Editing a nanobody against a Streptomyces DUF4097 protein

The target was a DUF4097 family beta strand repeat-containing protein from Streptomyces, possibly a single domain of it.

Target sequence: MAAETSSGAIDLTPAAAQSVRAKTSNGSITVTVPKAHYRVSAETSNGDKHLGVVQDPAGRYRLDLTTSKGDITAKTA

Starting nanobody, numbered sequentially along the chain: QVQLQESGGGLVQAGGSLRLSCAAAGRTSSILWQGWFRQAPGKEREFVGTMNMRSGSIYYADSVKGRFIISRDNAKNTVYLQMNSLKPEDTAVYYCAAELIDSLSDGPYDYWGQGTQVTVSS

All structures and binding changes were computed, and none was confirmed by measurement.

For the Y109T variant, predicted affinity fell relative to the starting nanobody, which remained the working design. In the binder's CDR3, Tyr109 had rested against target Arg39 and hydrogen-bonded to the backbone of Pro57. The variant could not be placed reliably on the target, but threonine was probably too short for either job.

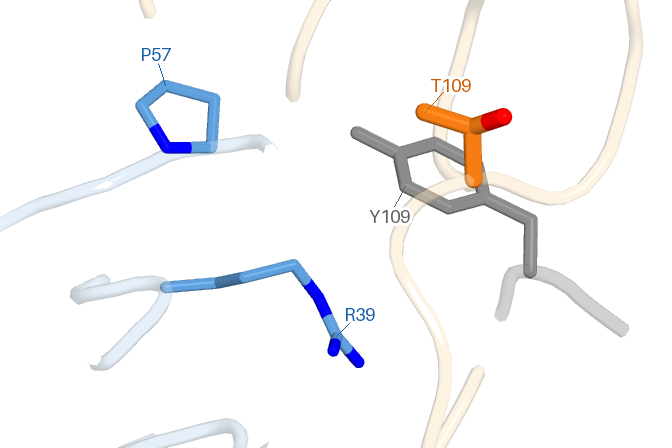
Y109T beside target Arg39 and Pro57, with the old side chain gray, the new one orange and target residues blue. Throughout, dashed lines are the polar contacts of just the one model drawn; a bond that most other predictions lack is treated as absent in the text.

Introduced together into CDR3, L100D and D106L loosened predicted binding. Leu100 had made a backbone hydrogen bond to target Arg62, while Asp106 had hydrogen-bonded to target Ser19 and lain against Tyr61. Leucine has no polar side chain to offer Ser19, but the new complex was uncertain and neither edit could be blamed alone.

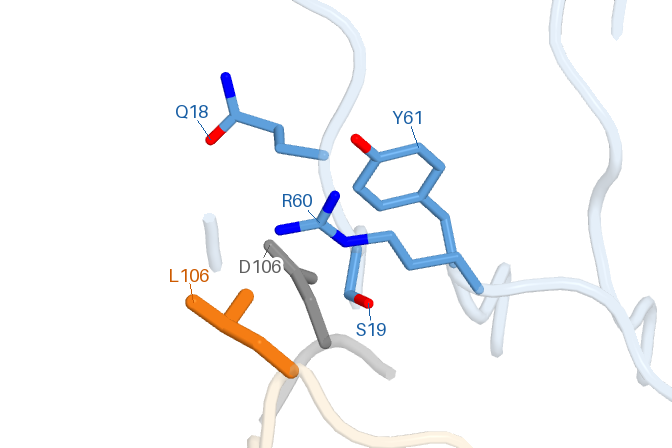
D106L with target Gln18, Ser19, Arg60 and Tyr61.

With G107K, the binder was predicted to underperform the working design. Gly107 in CDR3 had hydrogen-bonded through its backbone to target Arg39 and Arg60. No dependable model emerged, though lysine plausibly crowded this close approach and brought positive charge toward the arginines.

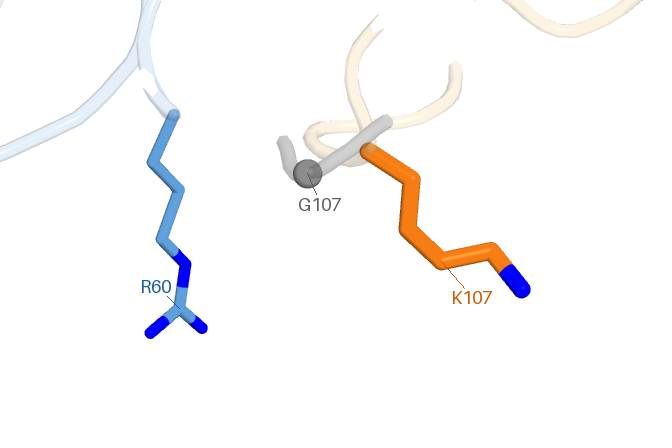
G107K with target Arg60.

R54Q seemed, by computation, to hurt binding. Arg54 in CDR2 had formed a salt bridge with target Asp64, hydrogen-bonded to Thr66 and leaned on Glu43. The variant's position was unresolved, but neutral glutamine could not have kept a salt bridge to this acidic patch.

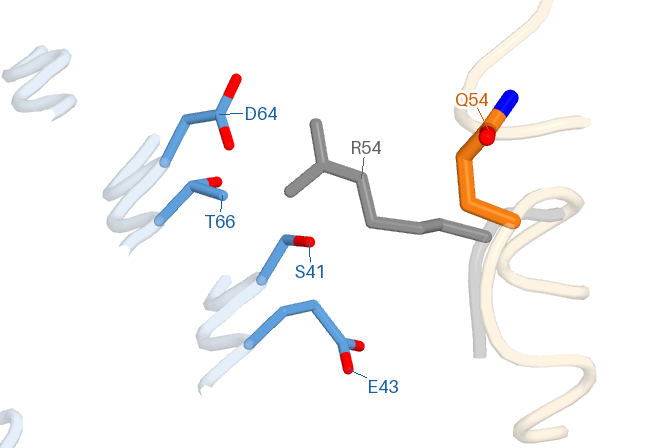
R54Q with target Ser41, Glu43, Asp64 and Thr66.

For the variant combining L32D and W33F in CDR1, predicted affinity dropped. Leu32 had sat against target Ser41, and Trp33 against Arg39. Charging one side chain and shrinking the other may have spoiled this fit, although the model was too uncertain to show it and the edits were not separated.

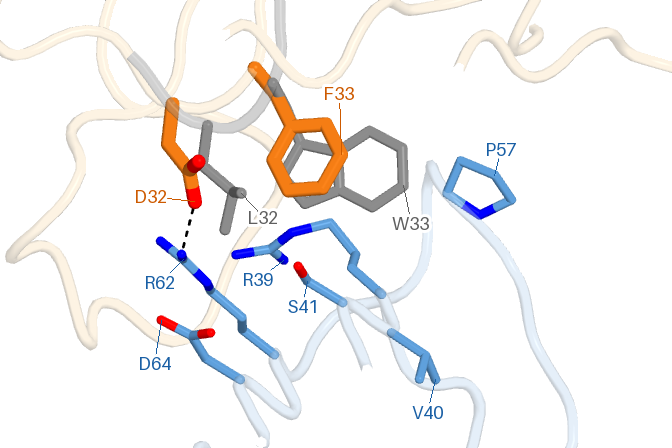
L32D and W33F with target Arg39, Val40, Ser41, Pro57, Arg62 and Asp64.

Built into the working design, I101V tightened predicted binding and was carried forward. Isoleucine and valine at this CDR3 position made the same backbone hydrogen bond to target Arg62, so the contacts did not explain the gain.

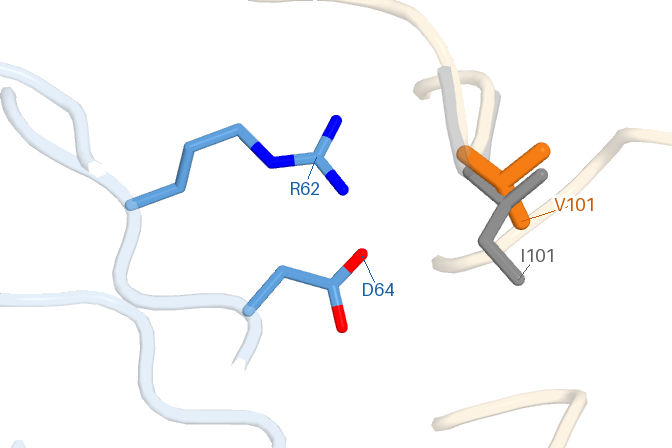
I101V with target Arg62 and Asp64.

The D106N binder was expected to perform less well than the working design. Asp106 had engaged target Ser19 and Tyr61, whereas the asparagine variant had no trustworthy placement. Because the side chains are similar in size, the loss suggested that the charge or the hydrogen-bond acceptors of aspartate mattered.

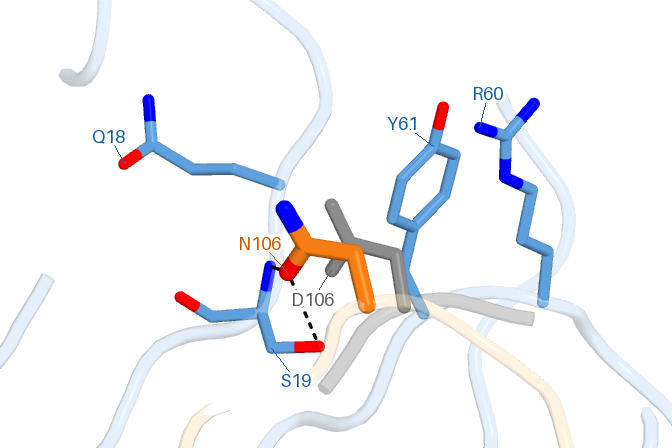
D106N with target Gln18, Ser19, Arg60 and Tyr61.

E99W appeared to hurt predicted binding severely. Glu99 in CDR3 had formed salt bridges with target Arg39 and Arg62. The new arrangement could not be established, but tryptophan presumably failed by putting a bulky, uncharged ring where a carboxylate had complemented the arginines.

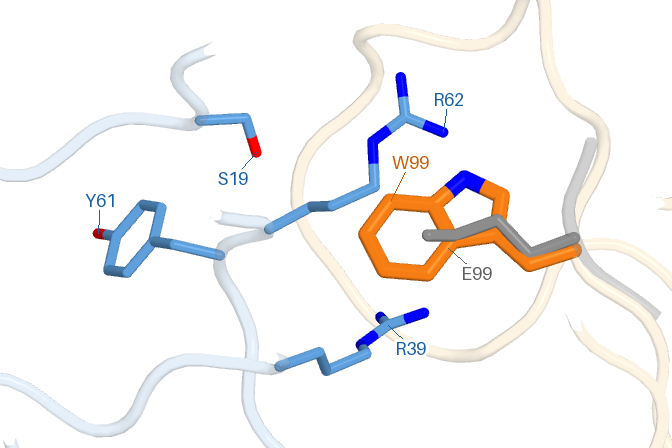
E99W with target Ser19, Arg39, Tyr61 and Arg62.

With W33Y in CDR1 and L104R in CDR3, predicted affinity fell steeply. In the working design, Trp33 only brushed target Arg39, Val40 and Ser41, and Leu104 only grazed Met1, Ala2, Ser19 and Arg21. The new arginine may have been repelled by target Arg21, but no reliable complex was obtained and the cause stayed open.

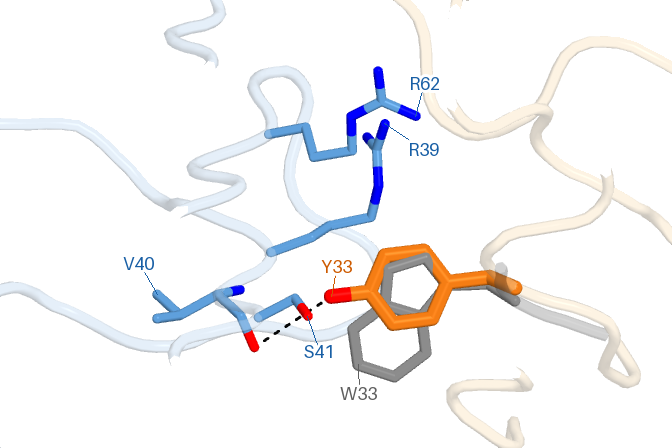
W33Y with target Arg39, Val40, Ser41 and Arg62.

Placed in the working design, R54N greatly loosened predicted binding. Arg54 had been paired with target Asp64 and hydrogen-bonded to Thr66, while the variant's contacts could not be determined. Together with R54Q, this suggested that a neutral amide could not replace a long, positive side chain here.

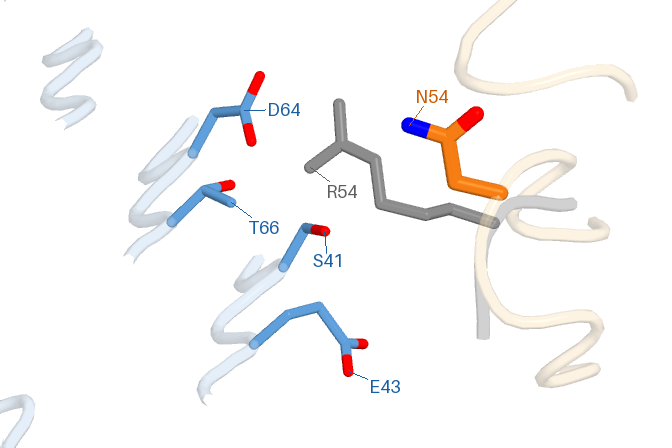
R54N with target Ser41, Glu43, Asp64 and Thr66.

The G107S binder was predicted to fall far short of the working design. Glycine's backbone had bonded to target Arg39 and Arg60, and its replacement again left the complex uncertain. Since small, neutral serine fared poorly as well as lysine, the position probably needed glycine's lack of a side chain or its unusual backbone freedom.

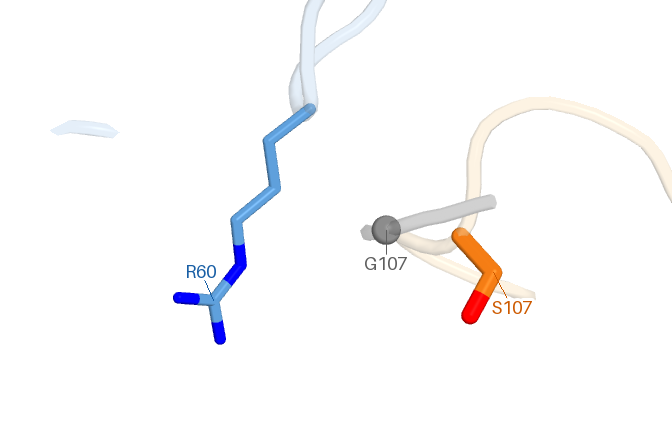
G107S with target Arg60.

W33Y combined with D102N in CDR3 seemed very damaging to predicted binding. Trp33 had only lightly touched target Arg39, Val40 and Ser41, as had Asp102 with Arg21 and Arg62, and the variant gave no convincing model. Losing an acid near arginines may have contributed. Every variant replacing Trp33 had fared worse, but each carried a second edit.

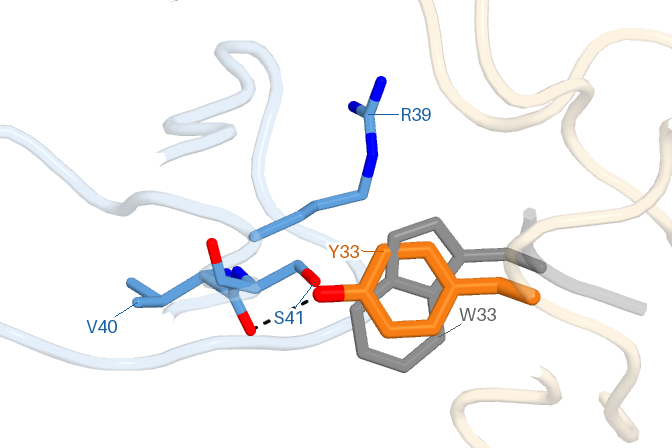
W33Y with target Arg39, Val40 and Ser41.

For the variant with E99D and S103Y, both in CDR3, predicted affinity rose sharply, and it became the working design. Asp99 kept the salt bridges to target Arg39 and Arg62. Tyr103 lost serine's backbone bond to Arg62 and merely skimmed that residue and Arg21. Binder residues Leu100 and Val101 also gave up backbone bonds to Arg62, while Ser105 gained one and Asp110 gained a salt bridge to it. The loop may have settled more favorably around this arginine, though neither edit could take the credit alone.

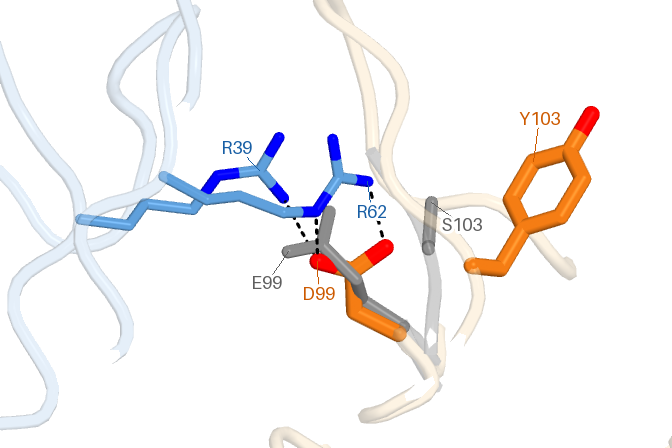
E99D and S103Y with target Arg39 and Arg62.

Introduced into this new working design, D106N loosened predicted binding. Asn106 kept the contact with target Tyr61 and the bond to the backbone of Ser19, and added a backbone bond to Arg60, but lost the bond to the Ser19 side chain. Backbone bonds shifted along CDR3, with binder Gly107 releasing target Arg39, and framework Phe37 lost contact with target Ala58. As before, aspartate seemed the better anchor for the loop.

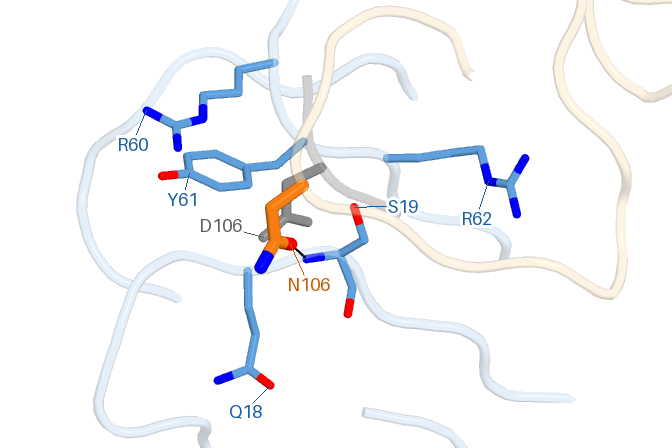
D106N with target Gln18, Ser19, Arg60, Tyr61 and Arg62.

With N52S in CDR2 and P108D in CDR3, the binder was predicted to underperform the working design by a wide margin. Asn52 had hydrogen-bonded to target Ser41, whereas the shorter serine made no lasting contact. Pro108 had only grazed target Arg39 and Arg62. Asp108 and binder Tyr103 gained backbone bonds to Arg62, but binder Phe37 left target Ala58. The lost Ser41 bond or the loss of proline's rigidity could have outweighed those gains.

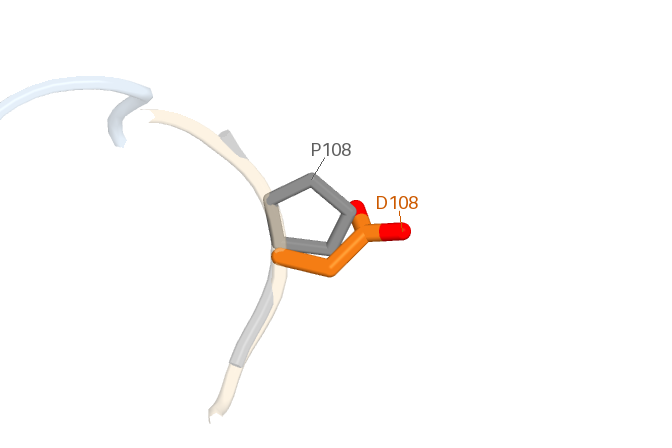
P108D, with no target residue close enough to be drawn.

Y103N seemed, by computation, to help binding and was kept. Tyr103 had skimmed target Arg21 and Arg62, and Asn103 touched only Arg62, lightly. Binder Asp106 gained contact with target Arg60, while Asp99 fitted less closely against Arg62 but kept its salt bridges. These small shifts did not clearly explain the gain, but the aromatic ring was evidently unnecessary.

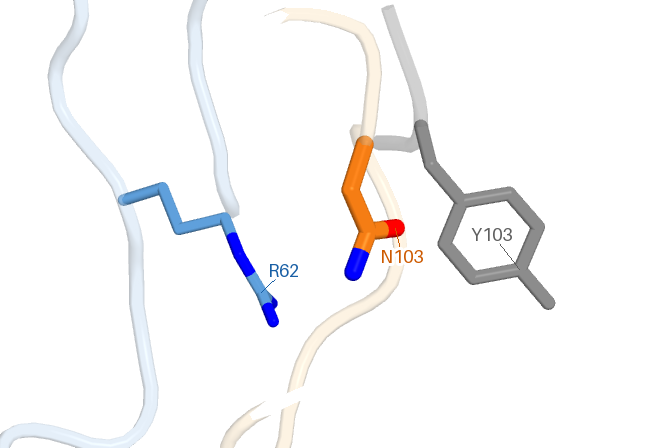
Y103N with target Arg62.

For the D110E variant, predicted affinity stayed about level, and the working design was unchanged. Asp110 in CDR3 had formed a salt bridge with target Arg62, whereas the longer glutamate made no persistent contact. That bridge apparently added little, perhaps because binder Asp99 already paired with the same arginine.

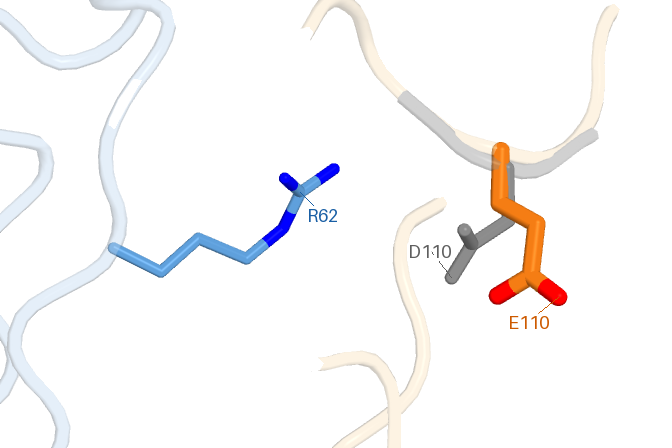
D110E with target Arg62.

The best design carried E99D, I101V and S103N, the last reached by way of tyrosine. It was predicted to bind far better than the starting nanobody, with a confidently modelled interface.

Final sequence: QVQLQESGGGLVQAGGSLRLSCAAAGRTSSILWQGWFRQAPGKEREFVGTMNMRSGSIYYADSVKGRFIISRDNAKNTVYLQMNSLKPEDTAVYYCAADLVDNLSDGPYDYWGQGTQVTVSS

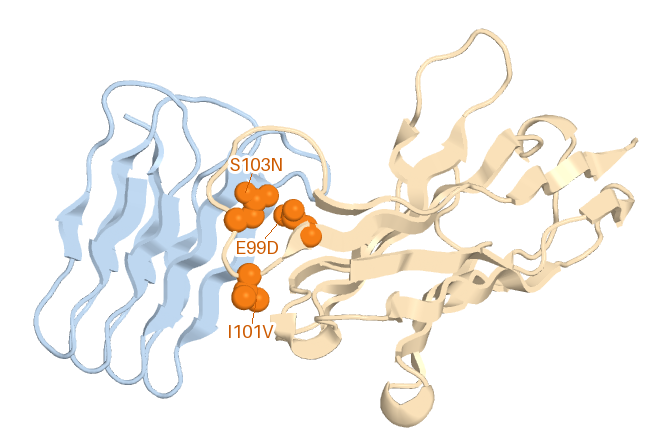
The final complex, with the target pale blue, the binder pale orange and side chains that differ from the start as orange spheres.

The predictions favored a binder whose CDR3 complemented target Arg39 and Arg62. That meant an acid at binder position 99, aspartate in the best design, supported by aspartate at 106 for target Ser19, glycine at 107 for close backbone bonding, and tyrosine at 109 for target Arg39 and Pro57. In CDR2 they favored arginine at 54, opposite target Asp64. Valine at 101 and asparagine at 103 were preferred for less obvious reasons, and either acid served at 110.

The binder's Leu32, Trp33 and Asn52 covered the target strand from Arg39 to Ser41, while its Phe37, Phe47, Thr50 and Tyr59 met the target loop at Pro57 and Ala58. Their individual contributions were not isolated. The predictions argued most clearly against removing the charge at binder positions 54, 99 or 106, adding a side chain at 107, or replacing the ring at 109 with a short side chain.